# Side-chain replacements in a minibinder against PaaI

The starting design was a 67-residue minibinder set against the bacterial acyl-coenzyme A thioesterase PaaI, with its first helix lying across a strand and a neighbouring helix of the target. All structures and binding effects described here came from computation rather than experiment.

Target sequence: MKDPFMAHLGFAVLHLAPGEAVVAGEVGEAHLNLHGTAHGGFLYALADSAFALASNSRGPAVALSCRMDYFRPLALGARVEARAKEVNLSRRTATYEVEVVAEGKKVALFIGTVFRLGGEAA

Starting binder: QRDESGYTRREIERFVRFLKRFFGGDAREVEEFLRASIRRAEAEPDDGPAKATLHRVSLAILREMEQ

The predicted pose of the binder on its target:
């Protein structure tokens, strides 16, 4: 794996397919917020990693917009997955929905749109 | 045209290029990742559509790489 940020955070790629990706992580002590639960930035990085893999699996792409809503806190030691799926694909843009799940529960939802750099004219 | 994987030839080619970039151009690493993914899918008791799709795409990619 050639993504040093994902390696630094301990993320593992569980699944890759065109327009799809699943990335797993575990909440460690370095990932905690002031309340002792998973930092929102850690969970954002997990979702963003899955989004980047899913979108770039269709060709080179850069993020235009990203938004994340957080539903539940996660404790130290929690295993968490970000599951990206393609909800729209067009020539110049594509949109992905990323569910962040832990222990069978949805803990956050990420929506991201990319600008596709290598799209061919019709 | 879509084949047994459910993807067009162009979609598979783009995905292969992505995998090569992700693994730093090492075709052996890409092959190992895909074979490991197939083994995981075959060992899982879950017979869902995502597992079937992963298996088909991985096999199509391995065939593409051997050309």
């Amino acid at each position: 794996m050639k993504d040093p940020f994902m390696a630094h955070l301990g993320f593992a790629v569980l699944h890759l397919a065109p327009g799809e990706a699943v990335v797993a992580g575990e909440v460690g002590e370095a990932h905690l917020n002031l309340h002792g639960t998973a930092h929102g930035g850690f969970l954002y990085a997990l979702a963003d990693s899955a989004f980047a893999l899913a979108s770039n699996s269709r060709g080179p792409a850069v993020a235009l917009s990203c938004r994340m809503d957080y539903f539940r806190p996660l404790a130290l030691g929690a295993r968490v997955e970000a599951r990206a799926k393609e909800v729209n694909l067009s020539r110049r843009t594509a949109t992905y929905e990323v569910e962040v799940v832990a222990e069978g529960k949805k803990v956050a939802l990420f929506i991201g749109t990319v600008f596709r750099l290598g799209g061919e004219a019709a | 045209q879509r084949d047994e994987s459910g993807y067009t030839r162009r979609e598979i080619e783009r995905f292969v290029r992505f995998l090569k970039r992700f693994f730093g151009g090492d075709a052996r690493e890409v092959e190992e990742f895909l074979r490991a993914s197939i083994r995981r899918a075959e060992a899982e008791p879950d017979d869902g559509p995502a597992k079937a799709t992963l298996h088909r795409v991985s096999l199509a990619i391995l065939r593409e790489m051997e050309q």

On the binder's first helix, F15 rested against target L16, A17, P18 and S57, and F18 against target L16, L53, N56 and S57. F22 met target M1, V13 and L53 and formed a backbone hydrogen bond with target K2. Binder E11 made a salt bridge with target R58, which R14 also touched. The binder's loop residue Y7 covered target P18, and F33, on the second helix, reached target V13 and L16.

Every replacement was made in the binder, and each mutant was compared with the parent sequence, the best design up to that point.

## 1. F15M and G24E

After F15M and G24E, predicted binding was worse than that of the parent sequence. The mutant could not be placed reliably on the target. Methionine removed a central aromatic ring, while glutamate replaced a flexible loop glycine that had grazed target K2. Either could have been responsible, and neither was kept.

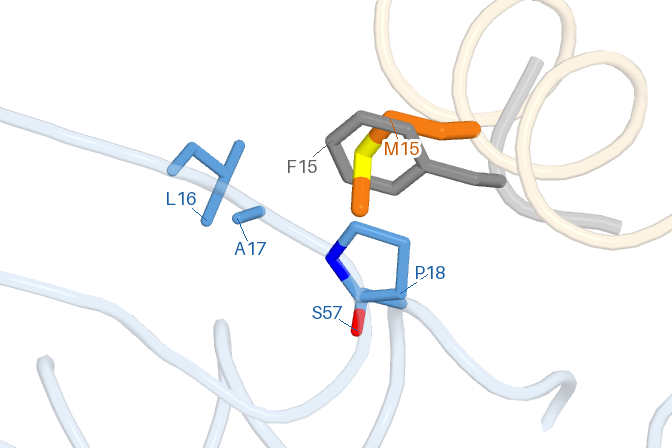
F15M near target L16, A17, P18 and S57, with the old side chain gray, the new one orange and target residues blue. These views use one predicted model apiece and draw its polar contacts as dashes; the text counts only contacts that most of the models share.

## 2. R14Q and A50D

Predicted binding by the R14Q/A50D mutant far surpassed that of the parent sequence. R14 had held its positive charge close to target R116. Neutral Q14 still lay against target R58 and added a hydrogen bond to its backbone. Loop position 50 made no lasting contact as either residue, but on the third helix K51 now touched target H15, and H55 hydrogen-bonded to the backbone of target L16.

Relief of charge repulsion was a plausible explanation, although the two replacements were never separated. This mutant became the parent sequence.

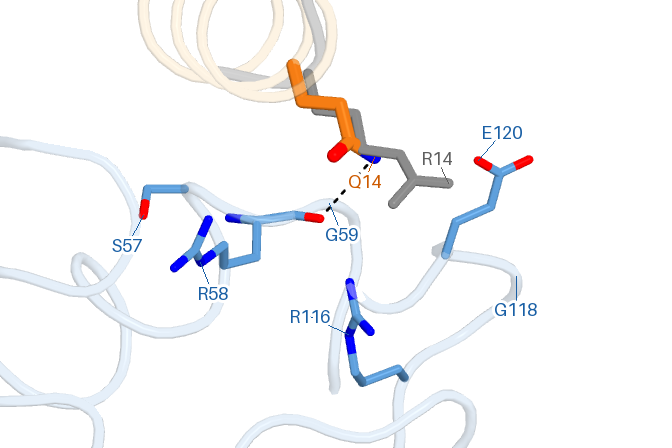
R14Q with target S57, R58, G59, R116, G118 and E120.

## 3. F22H and K51N

For F22H with K51N, the prediction was much weaker binding, and no dependable bound arrangement emerged. Polar histidine may have been a poor partner for the hydrophobic target residues M1, V13 and L53, and the shorter asparagine may have been unable to reach target H15 as lysine had. Both were discarded.

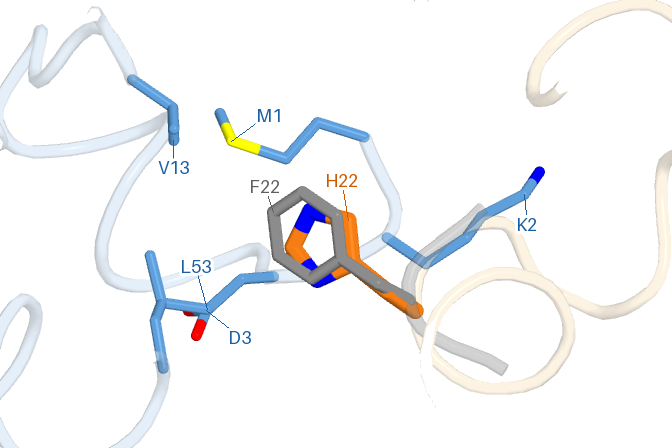
F22H, overlaid on the parent's pose, with target M1, K2, D3, V13 and L53.

## 4. H55Y

H55Y improved predicted binding relative to the parent sequence. Tyrosine hydrogen-bonded to the backbone of target L16, as histidine had, while binder K51 left target H15. The contacts did not explain the gain, though the longer side chain may have reached the strand more comfortably. Y55 was carried forward in the new parent sequence, where K51 lay against target A17 and formed a salt bridge with target E20.

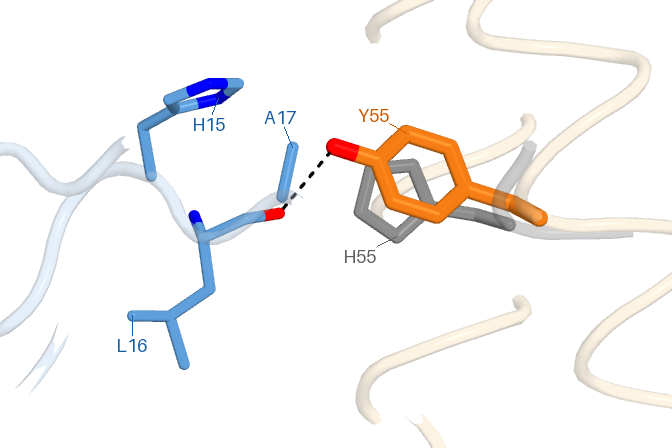
H55Y beside target H15, L16 and A17.

## 5. F15Y

After F15Y, binding was computed to be worse than the parent's. The ring kept its contacts with target L16, A17 and P18 and gained a hydrogen bond to the L16 backbone. Binder Y7 also bonded to the backbone of target P18, but F22 lost target M1. A polar group must shed water to enter an interface, and the new bonds may not have repaid that cost. F15 was retained.

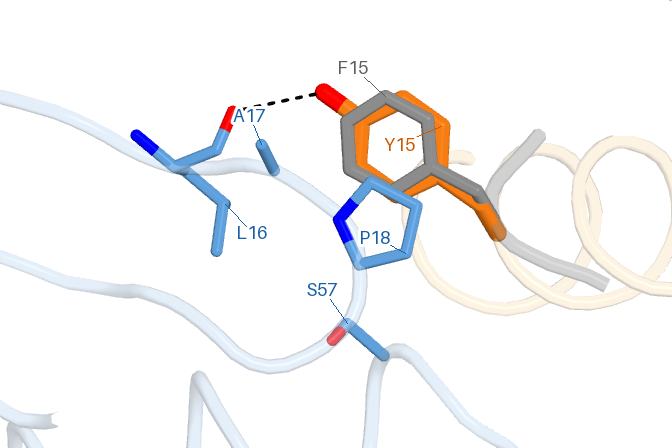
F15Y among target L16, A17, P18 and S57.

## 6. L54V

Predicted binding by the L54V mutant resembled that of the parent sequence. On the third helix, leucine had touched target A17 and P18, whereas the shorter valine reached only P18. Binder F22 lost its backbone bond to target K2, but F15 gained target S57, and Y7 gained target R58 and a hydrogen bond to the P18 backbone. These shifts may have offset one another. The parent was unchanged.

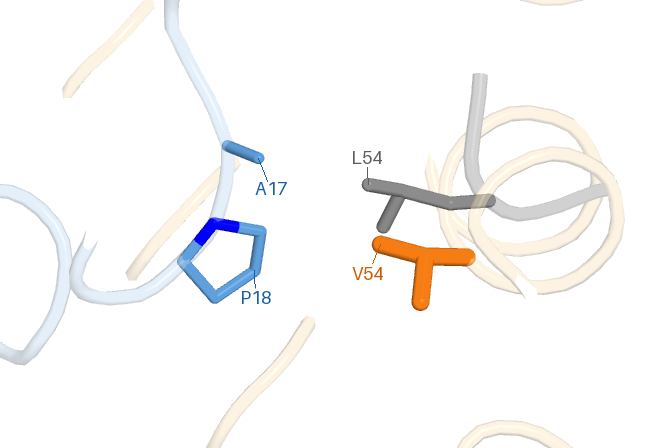
L54V next to target A17 and P18.

## 7. Y7H and F15M

The computed verdict on Y7H with F15M was far worse binding, with no reliable placement on the target. Both original rings had rested on target P18, and proline often associates well with aromatic faces. A smaller, more polar ring and a flexible chain may have covered it poorly. Neither was adopted.

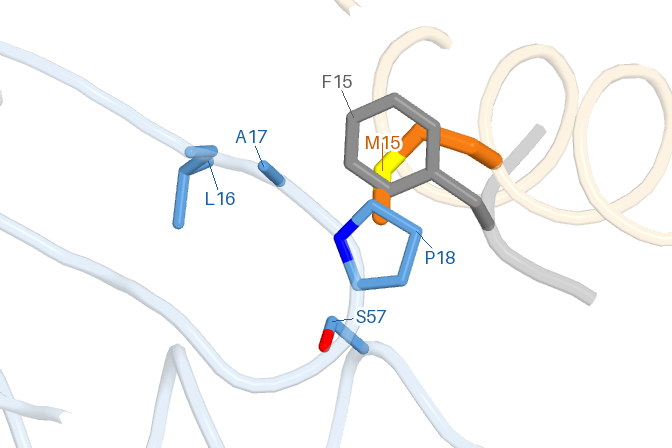
F15M with target L16, A17, P18 and S57.

## 8. R21K

R21K left predicted binding comparable to the parent's. This first-helix arginine had only brushed target K2 and P60, and lysine made no persistent contact. Exchanging one positive side chain for another at the rim apparently mattered little, and R21 stayed.

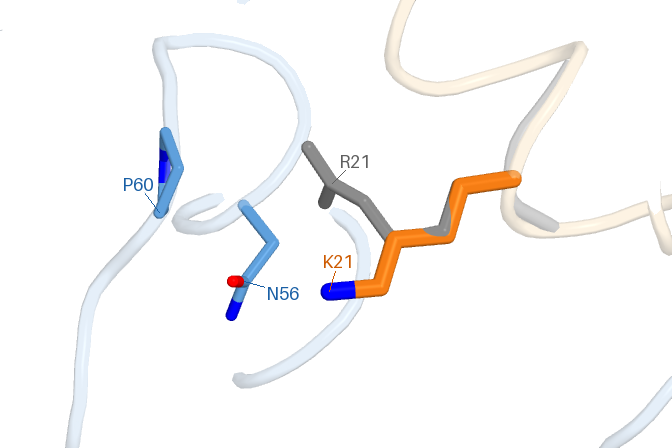
R21K near target N56 and P60.

## 9. F15H and R40N

After F15H and R40N, predicted binding was far worse than the parent's. Binder H15 kept the phenylalanine's contacts and hydrogen-bonded to target S57 and the L16 backbone. On the second helix, N40 gave up arginine's slight contact with target L14. Binder L19, F33 and K51 gained target L16, V13 and H15, respectively, but K51 lost target A17 and E20, and Y55 lost its hydrogen bond.

As with F15Y, polarity at position 15 may have been costly, though R40N could have contributed. The mutant was set aside.

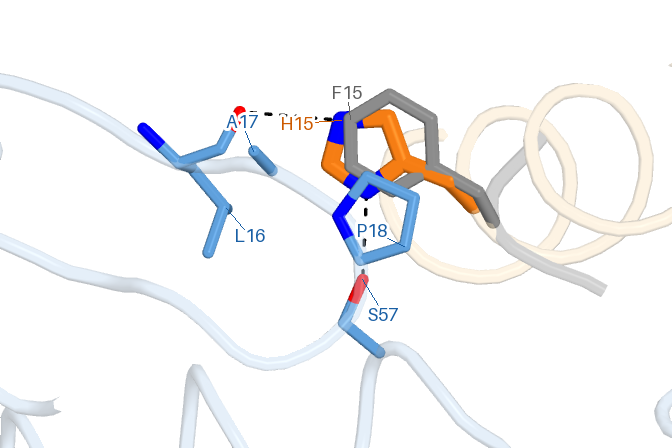
F15H among target L16, A17, P18 and S57.

## 10. F15I

The F15I mutant trailed the parent sequence by a wide margin in predicted binding and could not be positioned with confidence. Isoleucine is hydrophobic, but it is branched near the backbone and has no flat face to lay over target L16, A17 and P18. The site therefore seemed to require the shape of phenylalanine as well as its nonpolar character, and F15 remained.

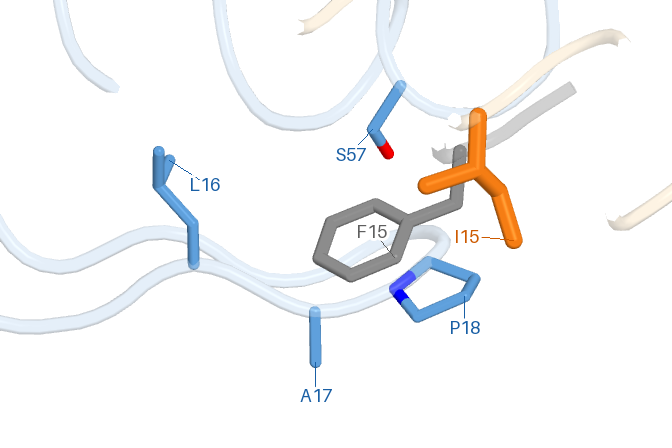
F15I, superimposed on the parent's pose, with target L16, A17, P18 and S57.

## 11. Y7A

For Y7A, the prediction was weaker binding. Alanine no longer reached target P18, and binder K51 and L54 both lost target A17, although F22 gained target L16. The tyrosine probably helped to seat this side of the binder in addition to covering the proline. It was retained.

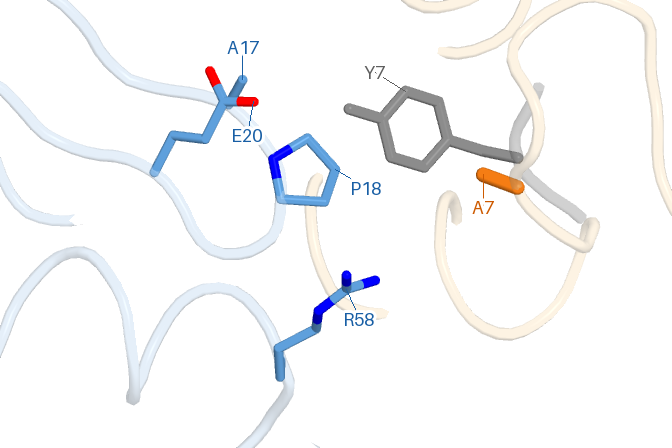
Y7A with target A17, P18, E20 and R58.

## 12. Y7K

Y7K greatly reduced predicted binding relative to the parent sequence. Lysine gave up the contact with target P18 and brought a positive charge close to target R58, while binder K51 lost target A17. Repulsion probably added to the cost of removing the ring, which would explain a larger penalty than with alanine. The replacement was not kept.

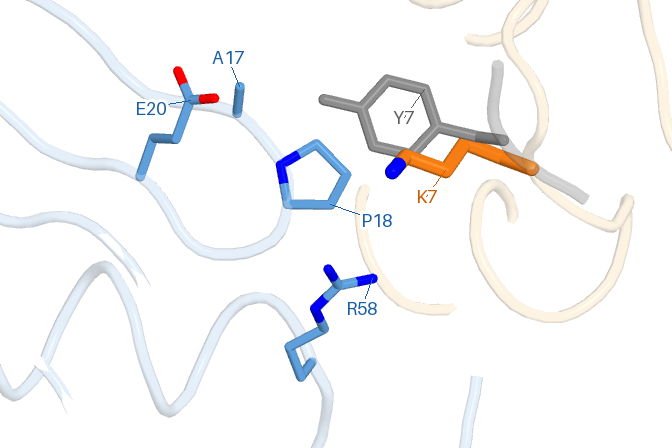
Y7K with target A17, P18, E20 and R58.

## 13. Y7V and R21M

After Y7V and R21M, computed binding fell below the parent's. Neither new side chain held a contact with the target. Binder F15 gained target S57, but K51 and L54 lost target A17, just as with Y7A. That resemblance suggested valine was too short to stand in for the ring, although R21M was not tested alone. Both were dropped.

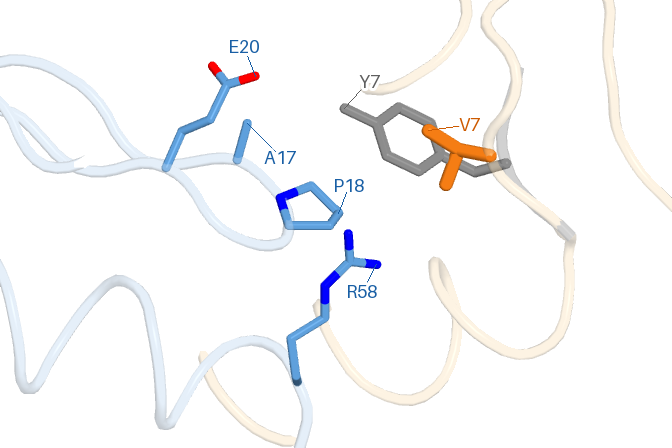
Y7V with target A17, P18, E20 and R58.

## 14. Y7R and F18H

Predicted binding by the Y7R/F18H mutant lagged far behind the parent's. R7 found no stable partner. H18 still touched target L53, N56 and S57 and hydrogen-bonded to the L53 backbone, but no longer reached target L16. Binder L19 gained that leucine, while K51 lost target A17. Uncovering target P18 and making a central ring polar could each have been costly, and neither replacement was kept.

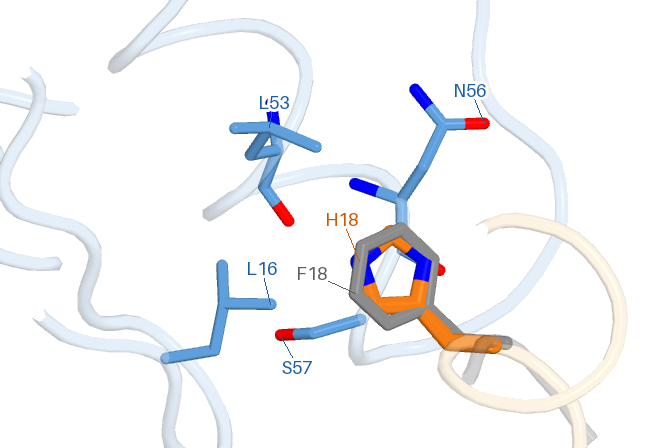
F18H among target L16, L53, N56 and S57.

## 15. L19I

The predicted result of L19I was worse binding. Both side chains only skimmed target L16, so the contacts offered no explanation. Isoleucine suits helices less well than leucine and may have disturbed the first helix. L19 stayed.

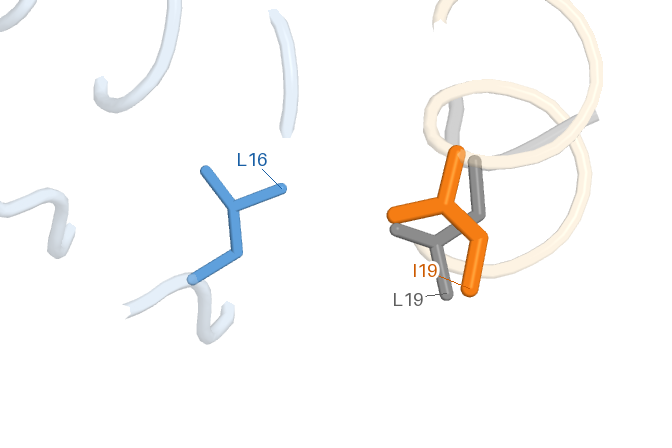
L19I beside target L16.

## 16. F15Y and F33Y

Together, F15Y and F33Y reduced predicted binding. Both tyrosines kept their rings' contacts and hydrogen-bonded to the backbone of target L16, while Y55 lost its own bond there. Binder L19 and F22 gained target L16 and Y7 gained target R58, but K51 and L54 lost target A17. The tyrosines may have competed for the strand's few free backbone groups. F15Y alone had already been unfavorable, so the effect of F33Y remained uncertain. Neither was adopted.

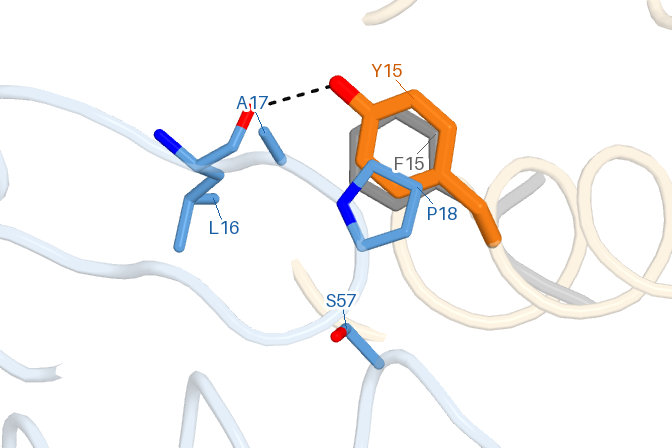
F15Y with target L16, A17, P18 and S57.

## 17. R40M and Y55N

After R40M and Y55N, predicted binding was far worse than the parent's, and the mutant had no trustworthy position on the target. R40 had scarcely touched target L14, whereas Y55 had bonded to the backbone of target L16. Asparagine may have been too short to preserve that bond, but R40M could not be ruled out as a cause. Both were discarded.

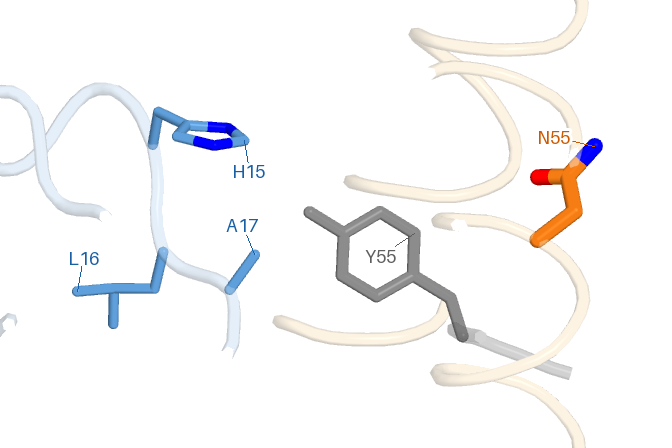
Y55N, overlaid on the parent's pose, with target H15, L16 and A17.

## The final design

The best design overall was mutant 4, which carried R14Q, A50D and H55Y. Its interface was modelled with confidence, and its predicted binding was far better than that of the starting design.

Final binder: QRDESGYTRREIEQFVRFLKRFFGGDAREVEEFLRASIRRAEAEPDDGPDKATLYRVSLAILREMEQ

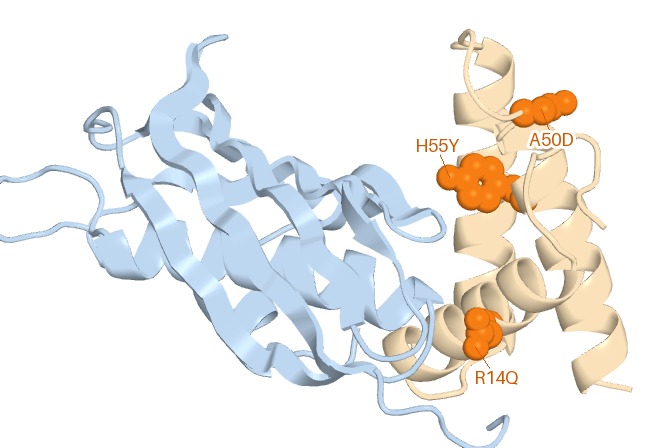
The final complex, with the target pale blue, the binder pale orange and side chains that differ from the start as orange spheres.

## What the target favored

The predictions favored an aromatic, largely nonpolar face over target L16, A17, P18 and L53. Binder F15, F18 and F22 formed its centre, supported by F33, with Y7 covering target P18. The evidence was clearest for phenylalanine at 15 and tyrosine at 7, since the other rings were changed only in pairs of replacements.

Around this core, the favored design placed E11 against target R58, neutral Q14 beside it (introduced together with D50), K51 against target E20 and Y55 at the backbone of target L16. Conservative changes at 21 and 54 were tolerated, whereas position 19 preferred leucine to isoleucine.

The predictions argued against positive charge near target R58 and R116, against small or branched substitutes for the rings at 7 and 15, and against trading nonpolar contact in the core for additional hydrogen bonds.